The target was a tetratricopeptide repeat protein from Oscillatoriophycideae.

Target sequence: MAACNNAETLAPNDLNIKDSRGLVRALTGDNKGAIEDFQAFIQGTNNREAEERRQSWINDLENNQNPFTSEELDKLKKESESN

Starting nanobody, numbered sequentially along its chain: QVQLVESGGGLVQAGGSLRLSCAASGNISGASIMGWYRQTPGSQRELVATIVSKDGRFAGNTNYVDSVKGRFTISGDNAKNTVYLQMSSLKPEDTAVYYCNLLYILVERGRLDDYWGQGTQVTVSS

Every structure and outcome here was predicted by computation, and none was measured in an assay.

## Candidate 1: I105Y and D114N

We began in the binder's CDR3, where Ile105 lay against the target's Ser20, Leu23 and Val24, and Asp114 formed a salt bridge with its Lys77. When we introduced I105Y and D114N, we saw looser predicted binding. No reliable pose emerged. Tyrosine may have crowded the patch, or neutral asparagine may have cost the charge pairing. The starting design remained the running best.

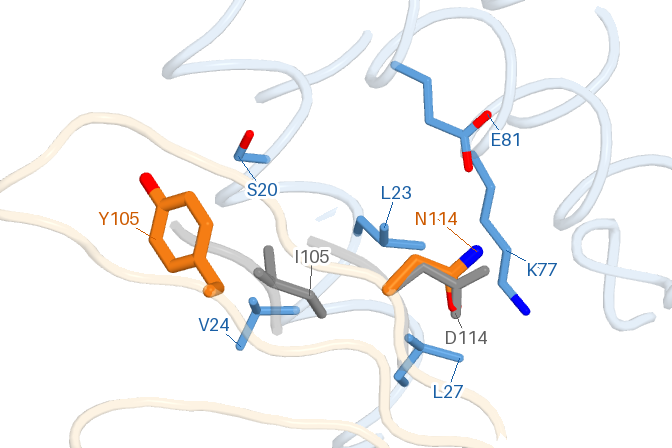
I105Y and D114N are overlaid on the earlier pose, with old side chains gray, new ones orange, and target residues, including Val24 and Lys77, blue. These views use one predicted model apiece and draw its polar contacts as dashes; only those that persist from model to model count as bonds in the text.

## Candidate 2: L112G

Leu112, also in CDR3, touched the target's Leu23 and Leu76, and its backbone hydrogen-bonded to Ser80. With L112G, the predicted association deteriorated sharply. The binder found no clear placement, perhaps because glycine made the loop too flexible.

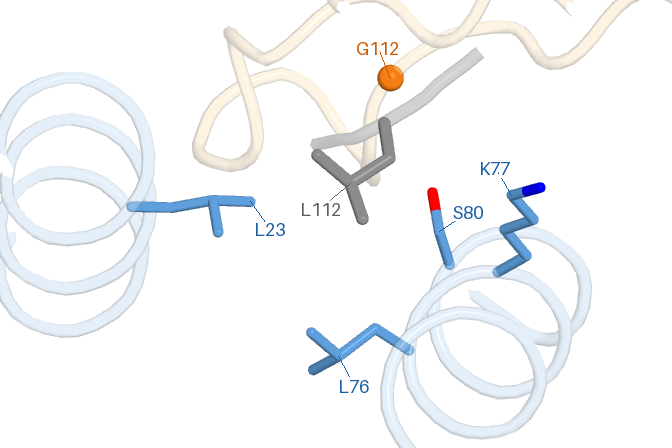
L112G is overlaid on the earlier pose beside target Leu23, Leu76 and Ser80.

## Candidate 3: I33F and D114W

Ile33 in CDR1 rested on the target's Leu27, while Asp114 paired with its Lys77. The I33F and D114W changes seemed to hurt modelled binding badly. The pose became uncertain. Either ring could have been too bulky, and the negative charge was again missing.

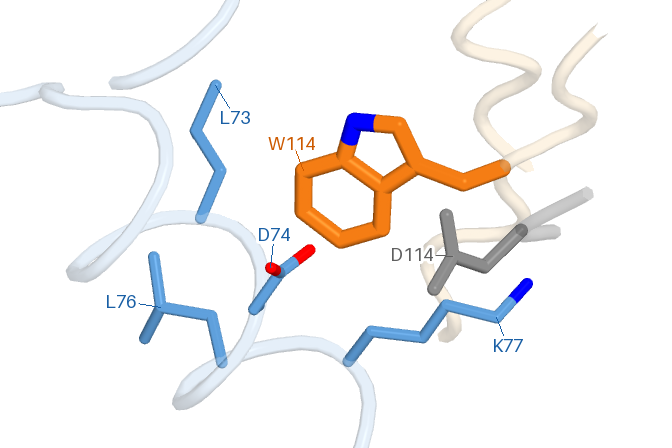
D114W is shown with target Leu73, Asp74, Leu76 and Lys77.

## Candidate 4: N101Q and L112S

Asn101 in CDR3 had no consistent partner, whereas Leu112 met the target's Leu23, Leu76 and Ser80. The predicted effect of N101Q with L112S was strongly unfavorable. There was no dependable pose, and this pair alone could not tell us which change was responsible.

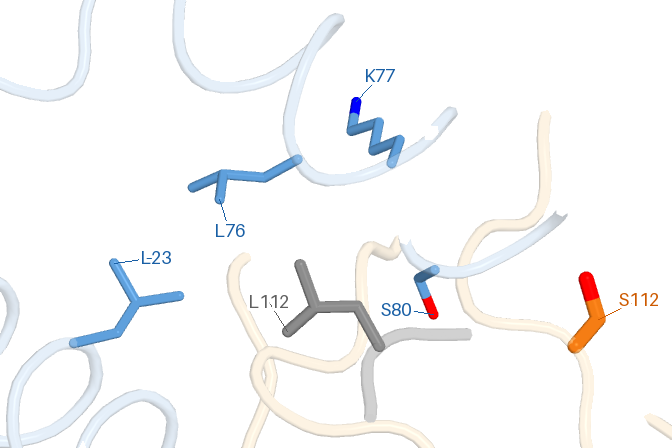
L112S is overlaid on the earlier pose near target Leu23, Leu76 and Ser80.

## Candidate 5: L112S

Next, Leu112, with those same partners, was changed on its own. When L112S was applied, binding was predicted to strengthen. Serine only grazed the target's Ser80, but the binder gained contacts elsewhere. Its Val107 reached Val24, the backbone of its Arg111 hydrogen-bonded to Ser20, and its framework Asn63 bonded to the Phe68 backbone. The binder may have settled differently around the smaller residue. This became the running best, and it implicated N101Q in the previous loss.

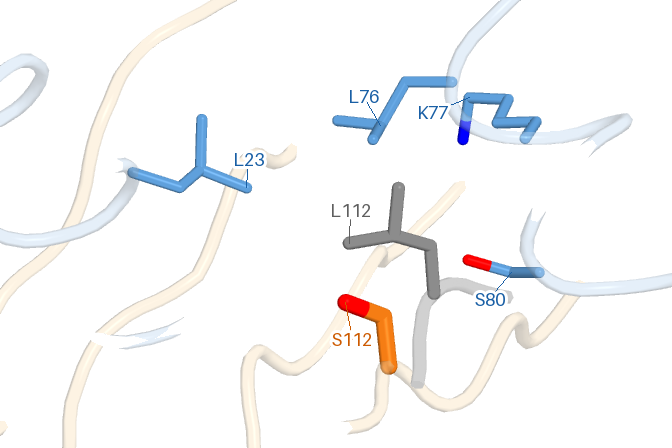
L112S is shown with target Leu23, Leu76, Lys77 and Ser80.

## Candidate 6: L103R and E108Y

In CDR3, Leu103 leaned on the target's Lys77, and Glu108 brushed its Ile17. The L103R and E108Y variant was predicted to bind much worse. No convincing complex formed. Arginine beside lysine could have been repulsive, though the tyrosine may also have mattered.

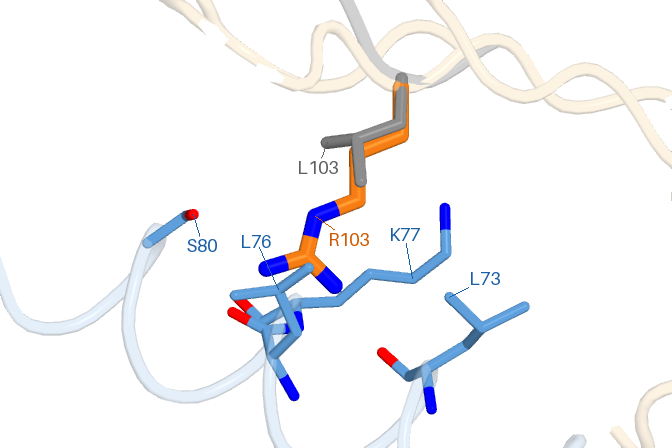
L103R is overlaid on the earlier pose near target Leu76 and Lys77.

## Candidate 7: A31V and R109L

Ala31 in CDR1 touched the target's Val24, and Arg109 in CDR3 had no lasting contact. When we introduced A31V and R109L, predicted binding stayed about level. Valine reached Thr28 as well as Val24, and leucine skimmed Asn13, but the binder's Lys54 lost Thr28. These shifts may have cancelled out, and neither change was kept.

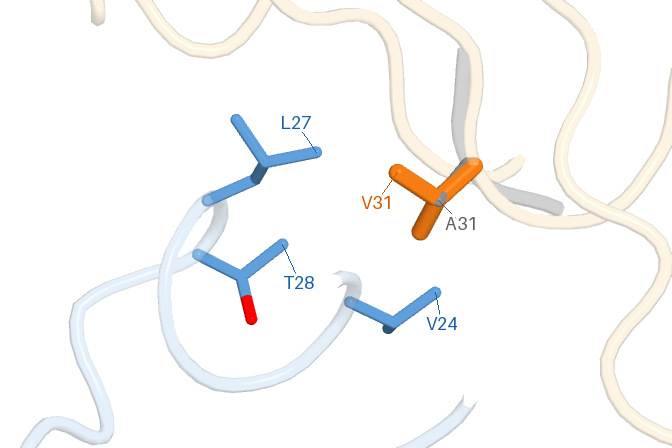
A31V is shown with target Val24, Leu27 and Thr28.

## Candidate 8: K54Y and V107I

Lys54 in CDR2 lay against the target's Thr28, and Val107 in CDR3 covered its Ser20, Arg21 and Val24. With K54Y and V107I, the modelled association deteriorated greatly. The placement was unreliable. Valine's site may have had little spare room, or the CDR2 ring may have fitted poorly.

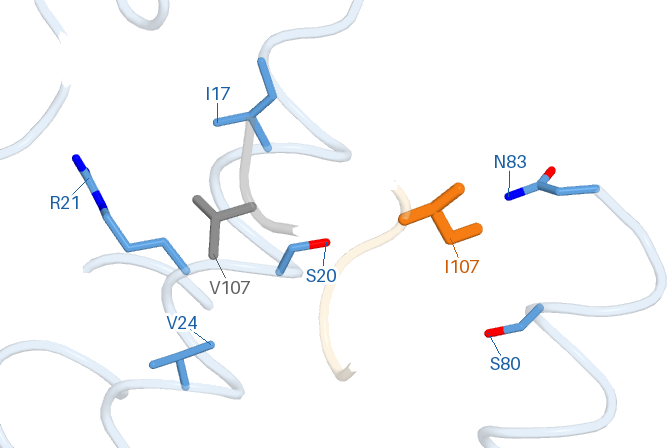
V107I is overlaid on the earlier pose near target Ser20, Arg21 and Val24.

## Candidate 9: G110R

Gly110 in CDR3 passed lightly over the target's Asn16, Ile17 and Ser20. The G110R change seemed to hurt predicted binding severely. It left no trustworthy pose. The loop probably needed glycine's small size or unusual backbone freedom here.

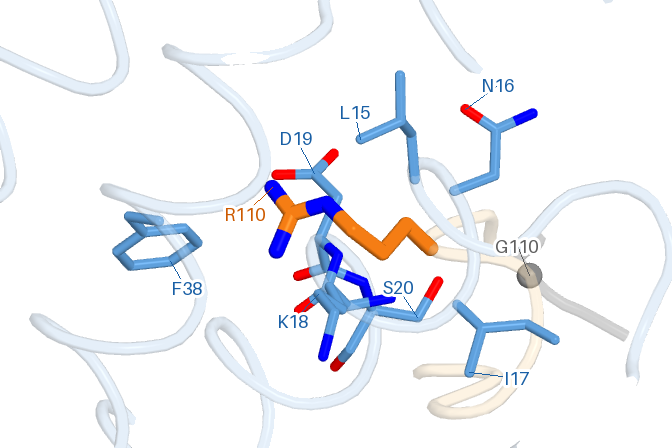
G110R is overlaid on the earlier pose near target Asn16, Ile17 and Ser20.

## Candidate 10: V52F and G110Q

Val52 in CDR2 touched the target's Leu27, and Gly110 skirted its Asn16, Ile17 and Ser20. The computed effect of V52F with G110Q was very unfavorable. The pose was unresolved. Losing glycine was a plausible cause, although phenylalanine could have contributed.

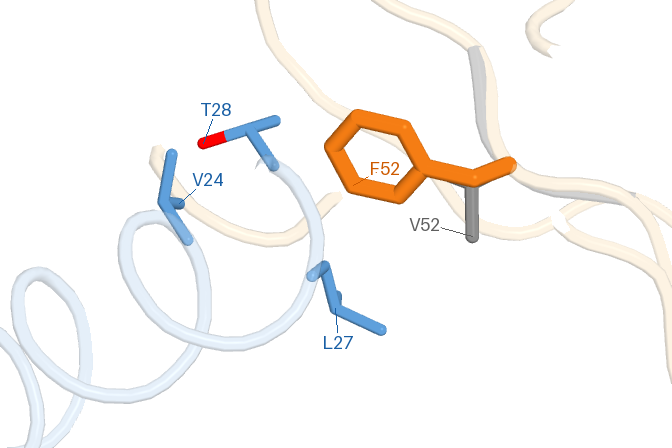
V52F is overlaid on the earlier pose beside target Val24, Leu27 and Thr28.

## Candidate 11: V107Y and R111E

Within CDR3, Val107 sat on the target's Ser20, Arg21 and Val24, while Arg111 bonded to Ser20 through its backbone. When V107Y and R111E were applied, binding was expected to weaken greatly. No arrangement was credible. Tyrosine may have overfilled the site, or the charge reversal may have disturbed the loop.

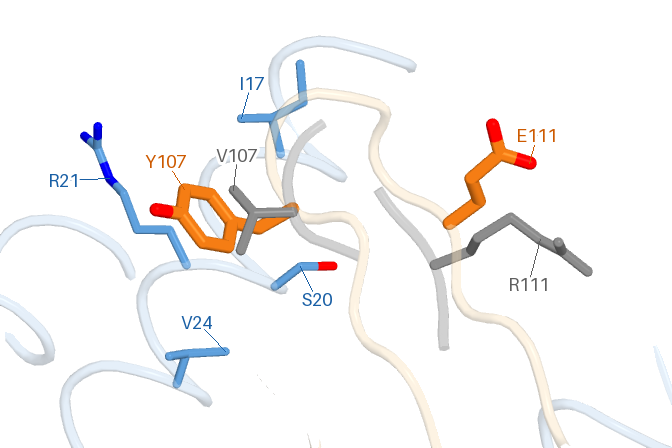
V107Y and R111E are shown with target Ile17, Ser20, Arg21 and Val24.

## Candidate 12: L103K and E108D

We returned to Leu103, against the target's Lys77, and Glu108, just touching its Ile17. The L103K and E108D variant bound far worse in the prediction. Its position was uncertain. Positive charge beside Lys77 was again a suspect, but Glu108 had been replaced both times too.

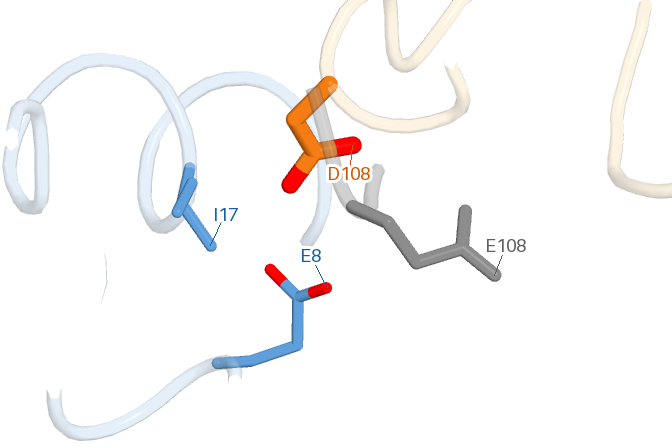
E108D is overlaid on the earlier pose with target Glu8 and Ile17.

## Candidate 13: K54T and G110N

Lys54 contacted the target's Thr28, and Gly110 lay near its Asn16, Ile17 and Ser20. When we introduced K54T and G110N, we saw much looser predicted binding. No firm pose appeared. This fitted a need for glycine, though shortening Lys54 could also have mattered.

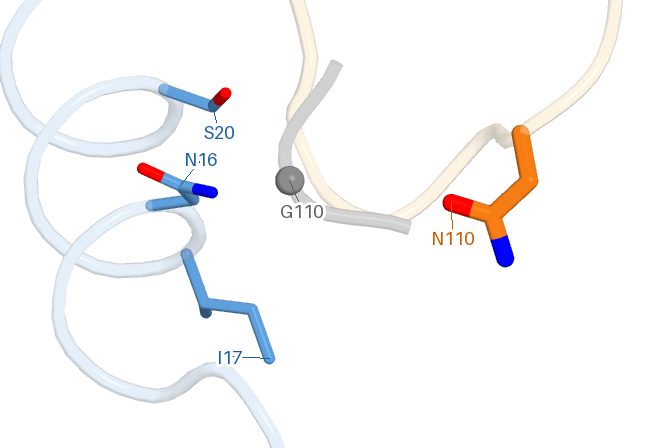
G110N is overlaid on the earlier pose beside target Asn16, Ile17 and Ser20.

## Candidate 14: N101K and G110N

In the running best, Asn101 hydrogen-bonded to the target's Lys77, while Gly110 brushed its Asn16, Ile17 and Ser20. With N101K and G110N, the predicted association deteriorated steeply. The model could not place the binder reliably. Besides removing glycine, the pair swapped a hydrogen-bond acceptor for a charge that could repel Lys77.

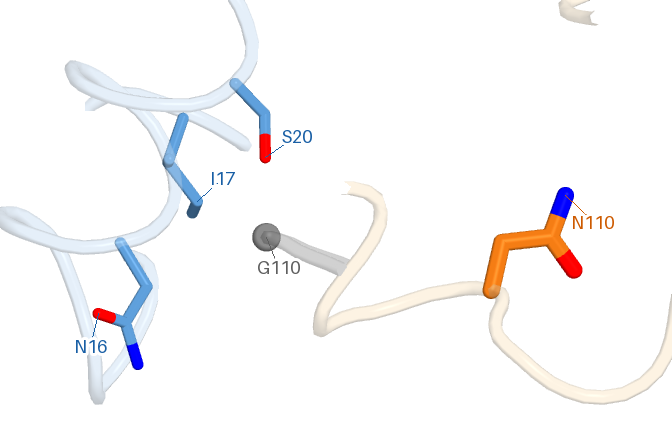
Target Asn16, Ile17 and Ser20 are drawn with G110N, overlaid on the earlier pose.

## Candidate 15: L103W and Y104K

Leu103 rested on the target's Lys77, and its CDR3 neighbor Tyr104 had no regular partner. The L103W and Y104K changes seemed to help predicted binding. Tryptophan spanned the target's Leu23, Leu76 and Lys77, while Lys104 made no steady contact. The binder's Ser112 gained a hydrogen bond to Ser80, though its Asn63 and Asn101 lost theirs and its Ile105 left Leu23. Broader nonpolar coverage may have outweighed those losses, but neither change was tested alone. Both entered the running best.

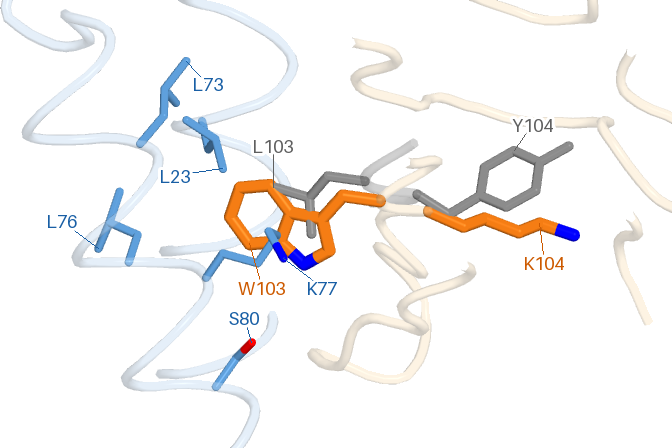
L103W and Y104K are shown with target Leu23, Leu76 and Lys77.

## Candidate 16: V52F and W103I

Val52 touched the target's Leu27, and Trp103 covered its Leu23, Leu76 and Lys77. The predicted effect of V52F with W103I was unfavorable. Phenylalanine added Thr28, but isoleucine scarcely reached Lys77. The binder's Thr50 met Leu73, and its Asn63 and Asn101 bonds returned. However, its Tyr37 and Ser112 lost bonds to Asp74 and Ser80, and its Ile105 left Ser20. Losing the broad ring was a likely, though unproven, explanation. The running best stood.

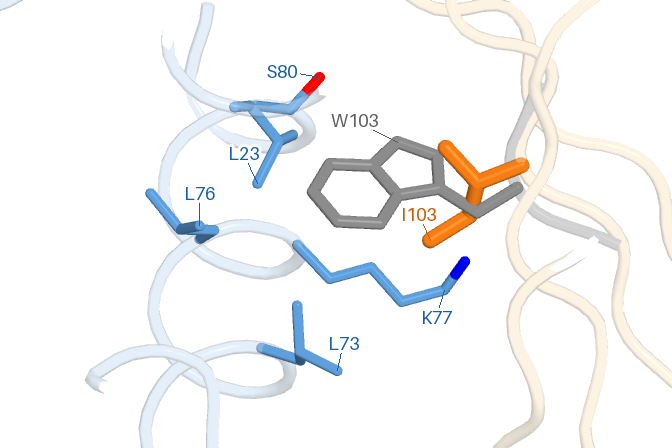
W103I is shown with target Leu23, Leu76 and Lys77.

## Candidate 17: R109L and S112L

Arg109 now grazed the target's Asn13 and Ile17, and Ser112 hydrogen-bonded to its Ser80. When R109L and S112L were applied, binding was predicted to strengthen greatly. Leu109 kept the same light contacts, while Leu112 took up the target's Leu23 as Trp103 released it. The binder's Thr50 met Leu73, its Asn63 and Asn101 bonds returned, and its Tyr37 lost the bond to Asp74. Leucine may have suited position 112 better alongside Trp103, but the contacts did not fully explain the gain or apportion the credit. Both changes were kept.

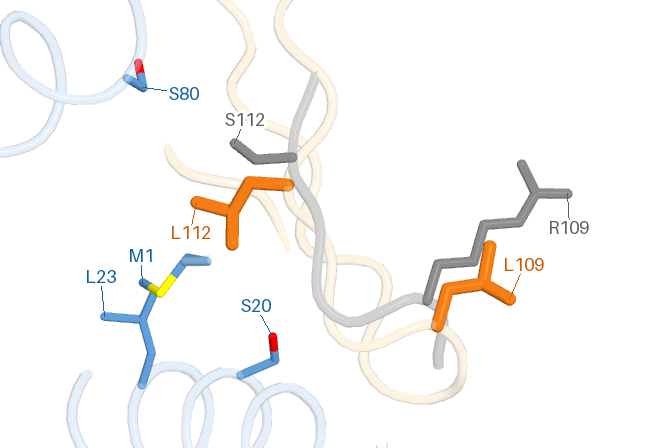
S112L and R109L are shown with target Ser20, Leu23 and Ser80.

## What the predictions favored

That candidate was the overall best, with a confidently modelled interface and far better predicted binding than the start. It carried L103W, Y104K and R109L, with Leu112 restored.

Final sequence: QVQLVESGGGLVQAGGSLRLSCAASGNISGASIMGWYRQTPGSQRELVATIVSKDGRFAGNTNYVDSVKGRFTISGDNAKNTVYLQMSSLKPEDTAVYYCNLWKILVELGRLDDYWGQGTQVTVSS

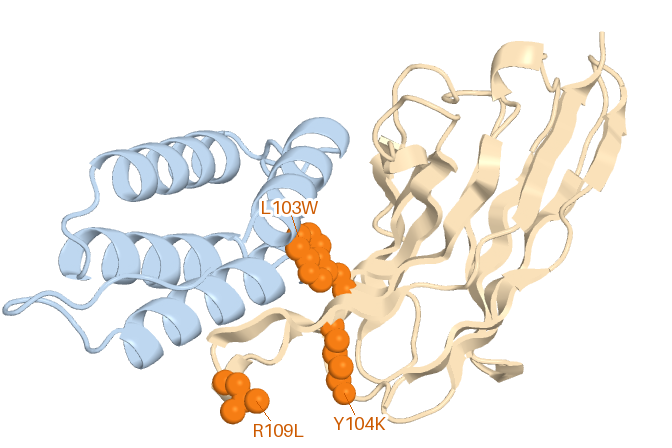
The final complex shows the target in pale blue, the binder in pale orange, and side chains differing from the start as orange spheres.

The predictions favored nonpolar side chains over the target's Leu23, Val24 and Leu27, supplied by the binder's Ala31, Ile33, Val52, Ile105, Val107 and Leu112. Around the target's Lys77, they favored a broad ring at binder position 103, a short hydrogen-bond acceptor at 101 and a negative charge at 114. The framework contributed too, with Leu47 against the target's Leu73 and Asn63 bonding to its Asn66 and Phe68.

They argued against glycine at binder position 112, where the choice between serine and leucine seemed to depend on the other changes present, and against glutamine at 101 or replacing Gly110. More tentatively, since these changes came in pairs, they discouraged larger side chains at 33, 105 and 107, losing Asp114, and placing positive charge beside the target's Lys77.